The target is the Type II secretion system protein GspE N-terminal domain-containing protein from Planctomycetales.

Target sequence: MYFGMHLVRQGLLTTDDFFALLEQQVASRPPMGALAIETGKLTMKQVFEVLEAQCEETSQMFGEAAVRLGFLSEQDLAVLIYEQARRAMSMTELLVLNGHAEPETAEHWLQQYRDHQGRVTQMTTKSVAEDAASAAVS

Starting minibinder sequence: PSNLTKEELFSVMADFRRVLKEGGLDSRKEKEEKKERFYEKQKKKLGDEKKAKRVSDVLFALP

The two are predicted to dock like this:
């Protein structure tokens, strides 16, 4: 998210390209039902029951329905959401896939972003300690 | 197909950052209420129901 905004601010992506990459990232996540079966949290039968319940209450997300039906705990759902997010394509992979950068260029942009965020974070939370270390060198 | 200007993008993201700052360990219901409020705010701001839905769904689905 913030890496892509950095690229927009730097003029390396348009806003349209940025949101297209975010949509692709979200779409690259495995479906929650498939992930729940793979990890052994739900059976195939339970997944179909959740889908049936969603048809009756179309505003309800799959995971919410699974918890409401008693097939998942809140903790199980949190773990599955984390795993689903972790399995999404990275922004650097998507930049390369969509022809916005070569792999080496995408990694370079990411490193520049991390260095920038490191300076901002250290300025706001740990800058005193880093300033003291820097002063010792100079 | 629905493009945001840079100004719209950063305004949407500022609102989303504010939602994140409000959050601690929110219940699932509280998170859904925050998403609905965010969606309604973006709908009014952008004047486009499709754009507001897209940005809300995407941002609240991000890792």
């Amino acid at each position: 998210m913030y890496f892509g905004m950095h690229l927009v601010r730097q003029g390396l992506l348009t806003t349209d390209d940025f949101f297209a990459l975010l949509e692709q990232q979200v779409a690259s996540r495995p479906p929650m039902g498939a992930l729940a079966i793979e990890t052994g949290k739900l059976t195939m039968k339970q997944v179909f029951e959740v889908l049936e319940a969603q048809c009756e209450e179309t505003s309800q997300m799959f995971g919410e329905a699974a918890v409401r039906l008693g097939f998942l705990s809140e903790q199980d759902l949190a773990v599955l959401i984390y795993e689903q997010a972790r399995r999404a394509m990275s922004m650097t992979e998507l930049l390369v896939l969509n022809g916005h950068a070569e792999p080496e260029t995408a990694e370079h942009w990411l490193q520049q972003y991390r260095d920038h965020q490191g300076r901002v974070t250290q300025m706001t939370t740990k800058s005193v300690a880093e300033d003291a270390a820097s002063a010792a060198v100079s | 197909p629905s493009n945001l200007t840079k100004e719209e993008l950063f305004s949407v993201m500022a609102d989303f950052r504010r939602v994140l700052k409000e959050g601690g360990l929110d219940s699932r219901k509280e998170k859904e209420e925050k998403k609905e409020r965010f969606y309604e705010k973006q709908k009014k701001k952008l004047g486009d129901e499709k754009k507001a839905k897209r940005v809300s769904d995407v941002l609240f689905a991000l890792p």

Every structure and binding outcome described here comes from computation, not from experimental measurement.

## Trial 1: position 4

Changing L to K at position 4 of the binder was predicted to be deleterious. L4, in the N-terminal loop, had rested against target F19 and hydrogen-bonded through its backbone to target T15. The variant could not be placed reliably, so its contacts are unknown, but a charged lysine is plausibly a poor partner for that aromatic ring. The starting design remained the baseline.

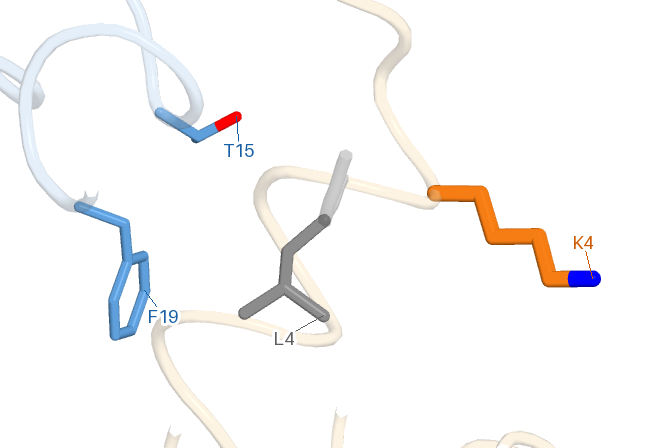
L to K at binder position 4, overlaid on the earlier pose, with the old side chain in gray, the new one in orange, and target T15 and F19 in blue. These views use one predicted model apiece and draw its polar contacts as dashes; only those that persist from model to model count as bonds in the text.

## Trial 2: position 4

With L to H at position 4, computed binding went down, and L4 was kept. Again there was no dependable pose. Histidine offers a ring but is much more polar than leucine, so both results suggest that the site beside target F19 prefers a nonpolar side chain.

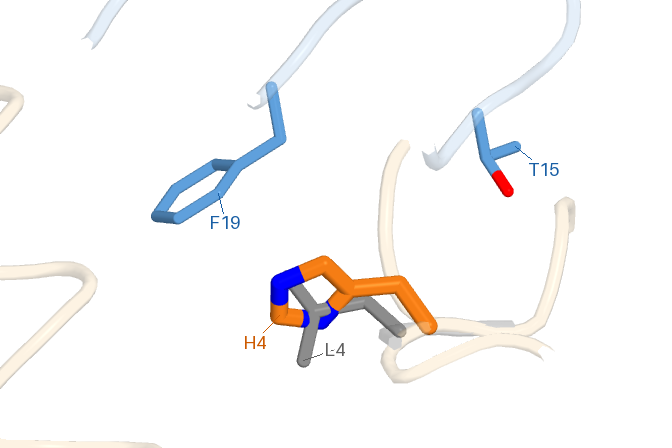
L to H at binder position 4, with target T15 and F19.

## Trial 3: position 61

A to V at position 61 gave a poorer predicted binder and was dropped. A61, near the end of the binder's third helix, had touched target V26 and made a backbone hydrogen bond to target R29. The variant's placement was uncertain. Valine is bulkier and less suited to a helix than alanine, and either property might disturb this close approach.

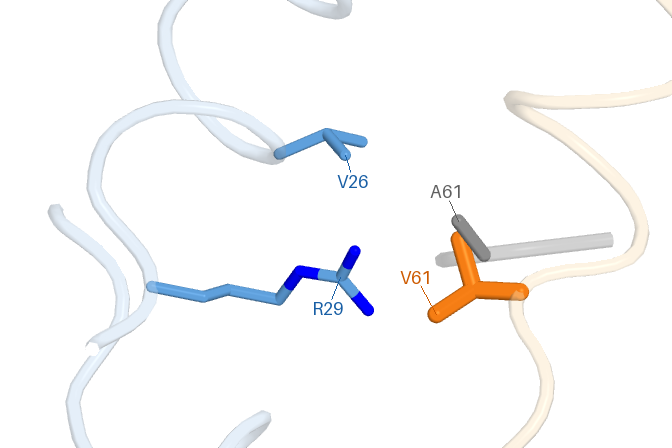
A to V at binder position 61, overlaid on the earlier pose, with target V26 and R29.

## Trial 4: position 1

The change of P to S at position 1 was predicted to be beneficial, and the variant became the baseline. Neither residue kept a consistent contact with the target, so the contacts do not explain the gain.

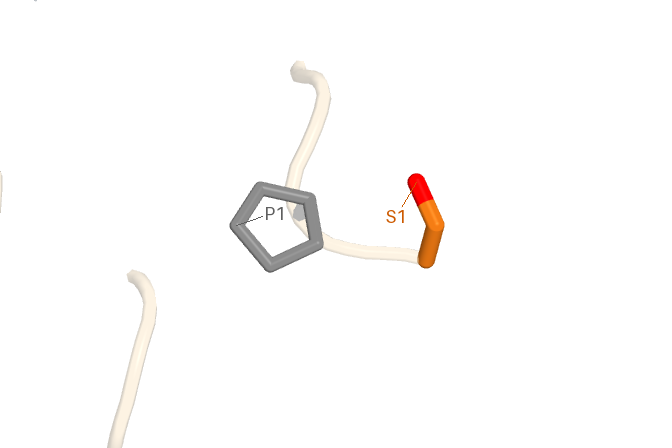
P to S at binder position 1, with the old binder overlaid on the new pose and no target residue near enough to draw.

## Trial 5: position 62

L to I at position 62 weakened the modelled interaction. At the end of the third helix, L62 had sat against target L22, whereas I62 only grazed L22 and V26. The two side chains are equally large and similarly hydrophobic, so shape probably mattered: isoleucine branches closer to the backbone and may not reach the same surface. L62 stayed.

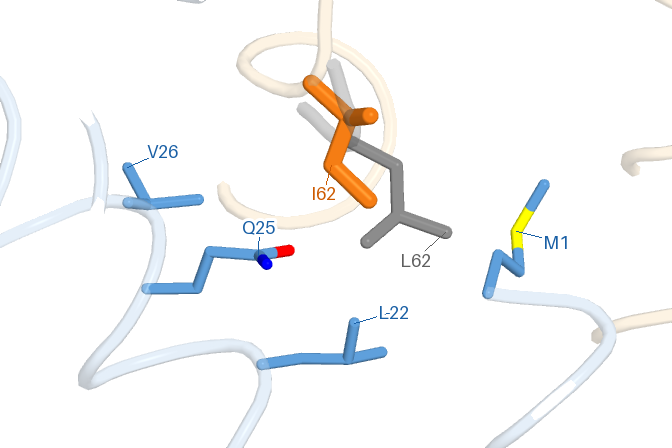
L to I at binder position 62, with target M1, L22, Q25 and V26.

## Trial 6: position 61

Computed binding fell with A to L at position 61, leaving the baseline unchanged. L61 kept alanine's contact with target V26 and also lay against target R29, and binder R28 gained a salt bridge to target E74. However, binder L4 and L9 both lost target F19, and binder K6 lost its hydrogen bond to the backbone of target V8. Since valine also fared poorly, extra bulk here may keep the rest of the binder from seating well.

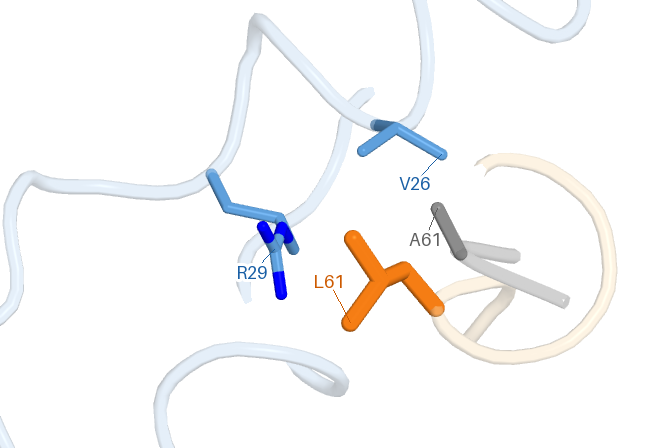
A to L at binder position 61, with target V26 and R29.

## Trial 7: positions 2 and 9

S to I at position 2 and L to F at position 9 together produced a better predicted binder, which became the baseline. In the binder's N-terminal loop, S2 had only brushed target D16, while I2 formed backbone hydrogen bonds with it and leaned on target F19. In the first helix, F9 kept leucine's contacts with target V8, T15, F18 and F19 and reached M5 as well.

Binder M13 also gained target F18 and F19, although binder L4 lost F19 and binder K6 lost V8. Fuller coverage of this largely hydrophobic patch is a likely explanation, but neither change was tested alone.

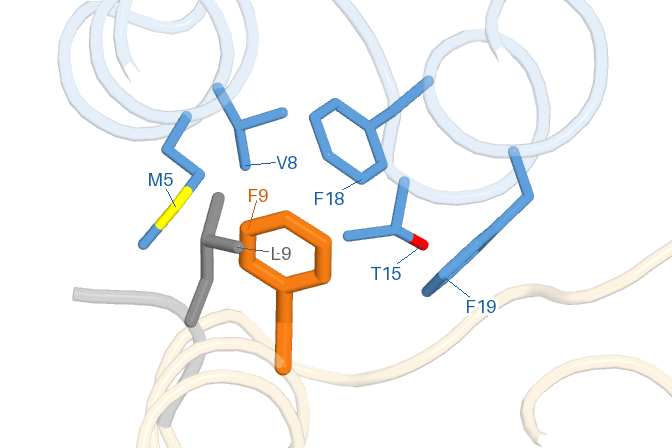
L to F at binder position 9, with target M5, V8, T15, F18 and F19.

## Trial 8: positions 9 and 62

Combining F to T at position 9 with L to Y at position 62 made the modelled interaction much weaker, and both were discarded. No trustworthy pose emerged. A small, polar threonine would be expected to leave much of the patch under binder F9 uncovered, while tyrosine might fit badly where binder L62 had met target L22. Either or both could be responsible.

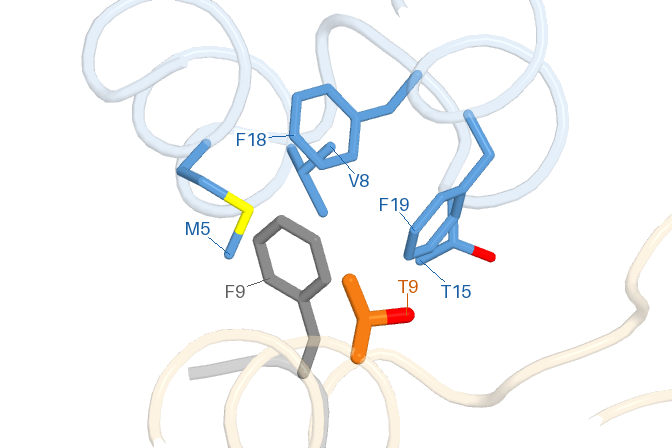
F to T at binder position 9, with target M5, V8, T15, F18 and F19.

## Trial 9: positions 1, 17 and 25

S to R at position 1, R to I at position 17 and L to R at position 25 were predicted to be neutral as a group. Binder R1 made firmer contact with target D16 than serine had. In the first helix, I17 kept arginine's contact with target Y2 and added M5 and V128. The loop residue R25 lost leucine's faint contact with target E74.

Elsewhere, binder L4 regained target F19, but binder V58 lost it, and binder R28 lost a hydrogen bond to the backbone of target S59. Gains and losses may have cancelled. None of the changes was kept.

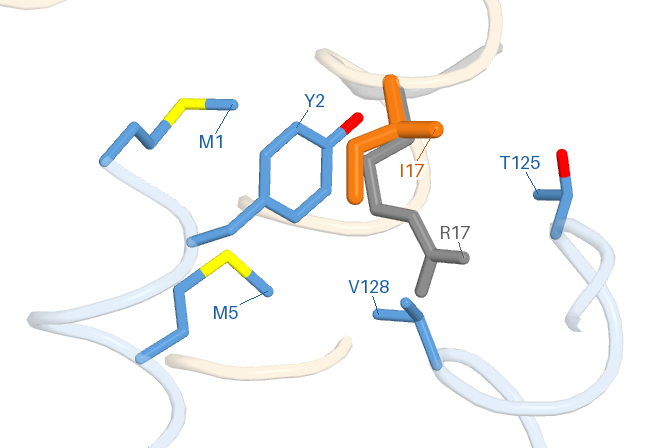
R to I at binder position 17, with the old binder overlaid on the new pose, beside target M1, Y2, M5, T125 and V128.

## Trial 10: positions 6, 10 and 58

Computed binding dropped sharply with K to T at position 6, F to D at position 10 and V to R at position 58. In the binder's first helix, T6 lacked lysine's hydrogen bond to the backbone of target R9. D10 formed a salt bridge with R9 but gave up phenylalanine's contacts with target M5 and V8. In the third helix, R58 paired with target E23 but lost valine's contacts with F19 and L22.

The binder shifted, its F9 and V55 left target F19, and its R54 lost the existing salt bridge to E23. The new charge pairs seem to have been poor compensation for the lost hydrophobic contact. The baseline stood.

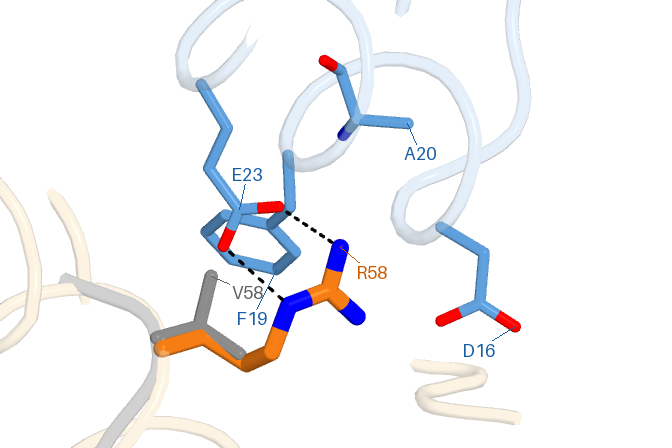
V to R at binder position 58, with the old binder overlaid on the new pose, beside target D16, F19, A20 and E23.

## Trial 11: positions 10, 28 and 62

F to K at position 10, R to Y at position 28 and L to W at position 62 yielded a poorer predicted binder, which was set aside. Binder K10 lost phenylalanine's hold on target M5, V8 and R9. In the binder's second helix, R28 had hydrogen-bonded to the backbone of target S59 and Q60, whereas Y28 simply lay against M61 and E64. As the pose moved, binder W62 left target L22 for Q25, V26, R29, A85 and A88. Its broader reach apparently did not offset the losses, though the individual effects cannot be separated.

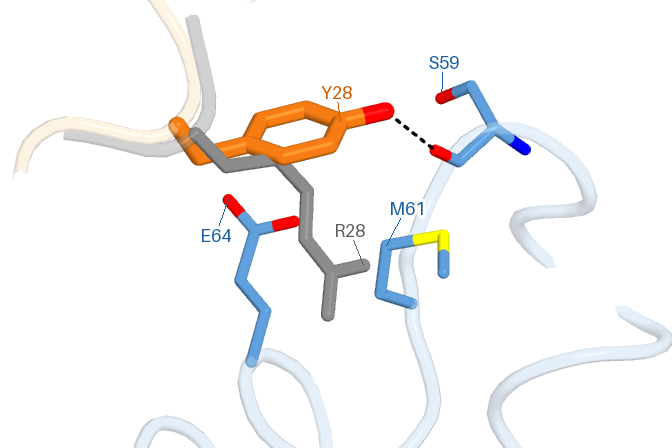
R to Y at binder position 28, with the old binder overlaid on the new pose, beside target S59, M61 and E64.

## Trial 12: positions 4 and 25

L to F at position 4 with L to A at position 25 left computed binding about the same, and neither was adopted. Binder F4 preserved the backbone hydrogen bond to target T15 and added contact with F19, which binder L59 lost. Binder A25 dropped leucine's marginal contact with target E74. Set beside the lysine and histidine results, this fits a preference for a hydrophobic residue at position 4, with some freedom in size.

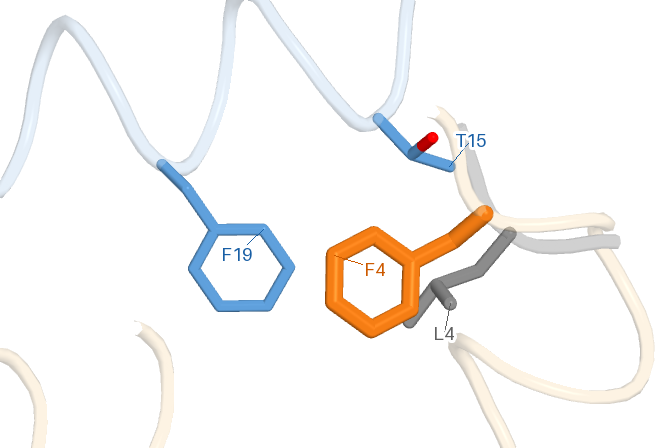
L to F at binder position 4, with target T15 and F19.

## Trial 13: positions 3 and 27

The pair N to K at position 3 and S to D at position 27 was predicted to be neutral and was not retained. Both binder loop residues were peripheral. N3 had skimmed target T15 and D16, and K3 skimmed only T15. D27 lost serine's slight contact with target E64. There seems to have been little to lose at either site in this baseline.

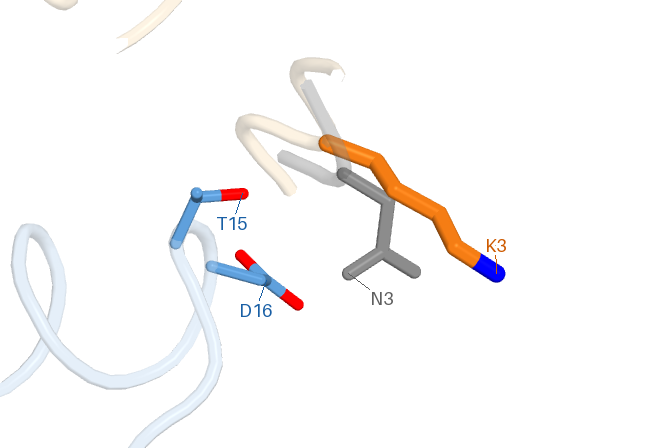
N to K at binder position 3, with target T15 and D16.

## Trial 14: positions 10, 59 and 63

F to L at position 10, L to M at position 59 and P to D at position 63 were together predicted to be strongly deleterious. Binder L10 lost target M5 and V8 and scarcely reached R9. In the third helix, M59 kept leucine's contact with target F19 and added M1, while binder M13 lost M1. At the C-terminus, D63 gave up proline's contact with target A85, and the overall pose moved. Hydrophobicity alone may be insufficient at position 10, although the other changes could also account for the drop. All were rejected.

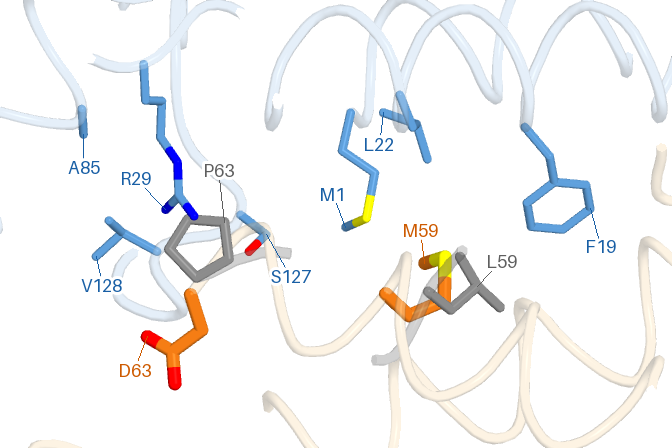
L to M at binder position 59 and P to D at position 63, with target M1, F19, L22, R29, A85, S127 and V128.

## Trial 15: position 58

V to I at position 58 strengthened the modelled interaction and set a new baseline. From the third helix, I58 met the same target residues as valine: F19, L22 and E23. Its extra carbon may fill that space more snugly while keeping it nonpolar. Elsewhere, binder N3 gained a backbone hydrogen bond to target D16, binder L4 regained target F19, and binder R28 reached target E64.

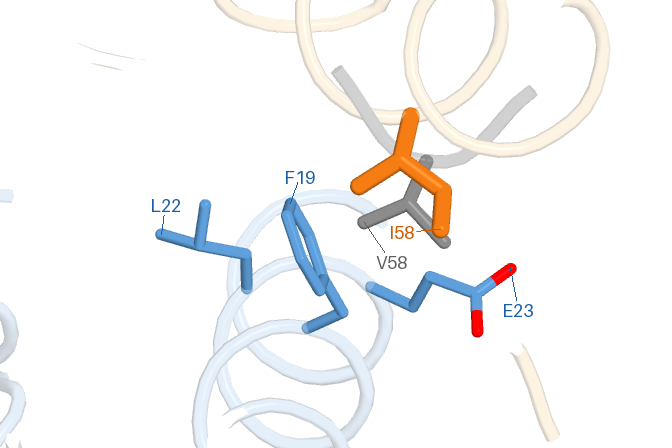
V to I at binder position 58, with target F19, L22 and E23.

## Trial 16: positions 17, 25 and 26

Computed binding went up with R to F at position 17, L to F at position 25 and D to I at position 26, and all were carried forward. Binder R17 had touched only target Y2, whereas F17 spread across M1, Y2 and M5, a surface well suited to an aromatic ring. In the following loop, where neither old residue had engaged the target consistently, F25 brushed target M61 and I26 settled against target L77.

Binder R28 and L62 gained hydrogen bonds with target Q60 and R29, respectively, while binder F16 lost target M1 and R28 lost E64. Wider hydrophobic coverage probably helped, but no single change can be credited.

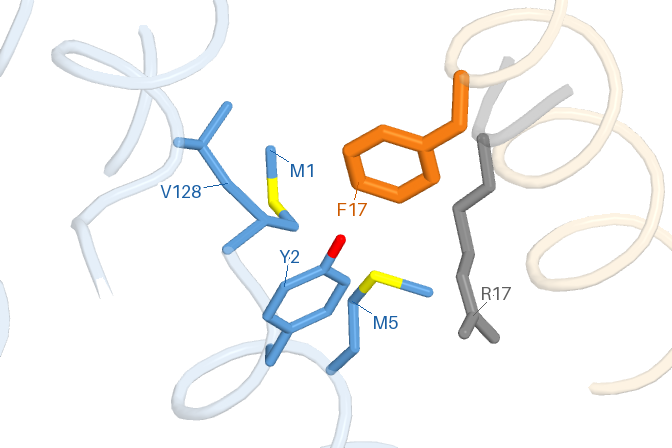
R to F at binder position 17, with target M1, Y2, M5 and V128.

## Trial 17: positions 10, 59 and 62

With F to W at position 10, L to F at position 59 and L to E at position 62, the modelled interaction got weaker, so the baseline was retained. Binder W10 kept the contacts with target M5, V8 and R9, and binder F59 added target L22 to F19. Binder E62, however, lost leucine's contacts with target M1, L22 and V26 and its backbone hydrogen bond to R29, making only glancing contact with R29 and M61.

Binder K6, F9 and M13 also lost contact with target R9, M5 and F19, respectively. A charge at a hydrophobic site is a plausible cause, though the larger rings may have displaced their neighbours too.

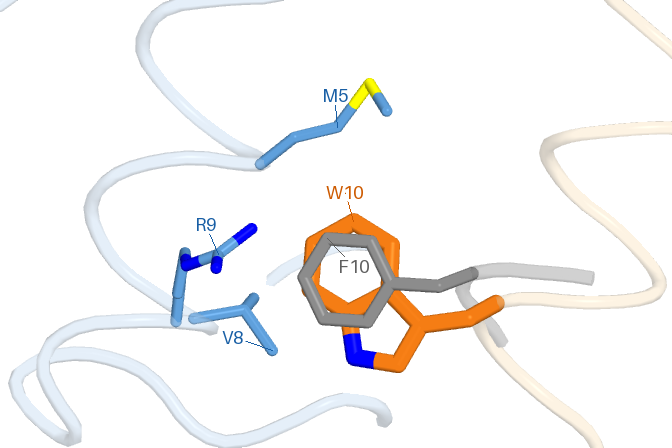
F to W at binder position 10, with target M5, V8 and R9.

## Trial 18: positions 3 and 27

N to K at position 3 and S to D at position 27, repeated on the current baseline, gave a much poorer predicted binder and were discarded. Binder N3 now had a backbone hydrogen bond to target D16, which was absent with K3. Binder D27 again lost the slight contact with target E64. Binder S1 also lost its hydrogen bond to D16, although binder I2 gained one, and binder L62 let go of target L22 and R29. The pair had been predicted to be neutral in trial 13, which suggests that its cost depended on contacts established since then.

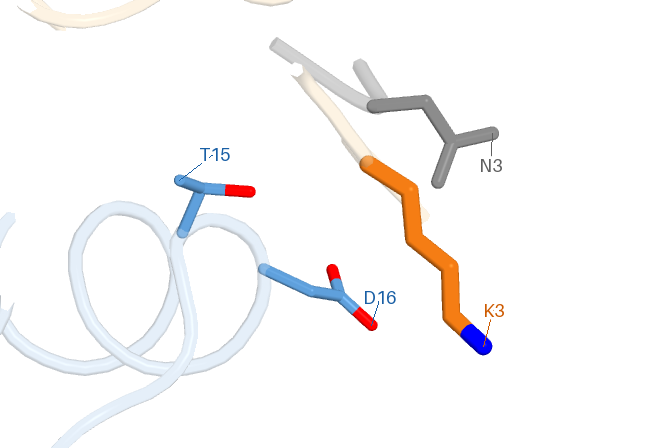
N to K at binder position 3, with target T15 and D16.

## Trial 19: position 13

M to E at position 13 caused a large fall in computed binding, and M13 was kept. From the binder's first helix, methionine had nestled among target M1, M5, F18 and F19. The variant had no reliable pose, probably because glutamate would bury a charge among those nonpolar side chains.

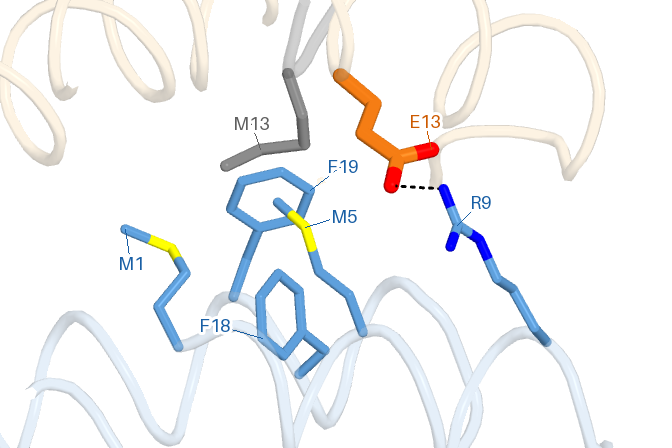
M to E at binder position 13, with target M1, M5, R9, F18 and F19.

## The resulting design

The best design came from trial 16 and combined the changes of trials 4, 7, 15 and 16. It was a far better predicted binder than the starting design, with a confidently modelled interface.

Final sequence: SINLTKEEFFSVMADFFRVLKEGGFISRKEKEEKKERFYEKQKKKLGDEKKAKRVSDILFALP

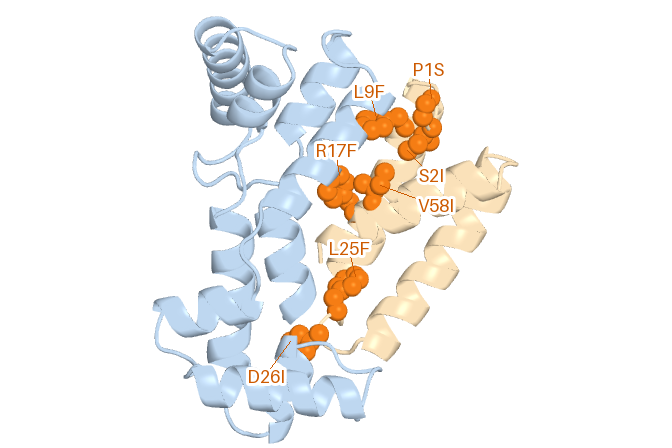
The final complex, with the target in pale blue, the binder in pale orange, and side chains that differ from the start as orange spheres.

## What the predictions favor

The predictions favor broad hydrophobic coverage of target M1, Y2, M5, V8, F18, F19 and L22. The binder's first helix supplied aromatic rings at positions 9, 10 and 17 and methionine at 13. Every variant that replaced F10 was a poorer predicted binder, though each carried other changes. Target F19 was a hub, also contacted by binder I2, L4, V55, I58 and L59. Isoleucine was preferred to valine at position 58, leucine to isoleucine at 62, and a small alanine at 61. Binder I26 extended the nonpolar contact to target L77.

Polar contacts were favored around the edges. The binder's first four residues hydrogen-bonded to target T15 and D16, largely through their backbone. Binder K6 bonded to the backbone of target R9, and binder R28 to that of target S59 and Q60. Binder R54 formed a salt bridge with target E23, and the backbone of binder A61 and L62 engaged target R29.

The predictions argue against charged or polar residues at binder positions 4 and 13, and, on the evidence of combined changes, at 9, 10, 58 and 62. They also disfavor added bulk at 61 and trading hydrophobic contact for a new salt bridge. Even peripheral loop changes are worth rechecking whenever the surrounding interface changes.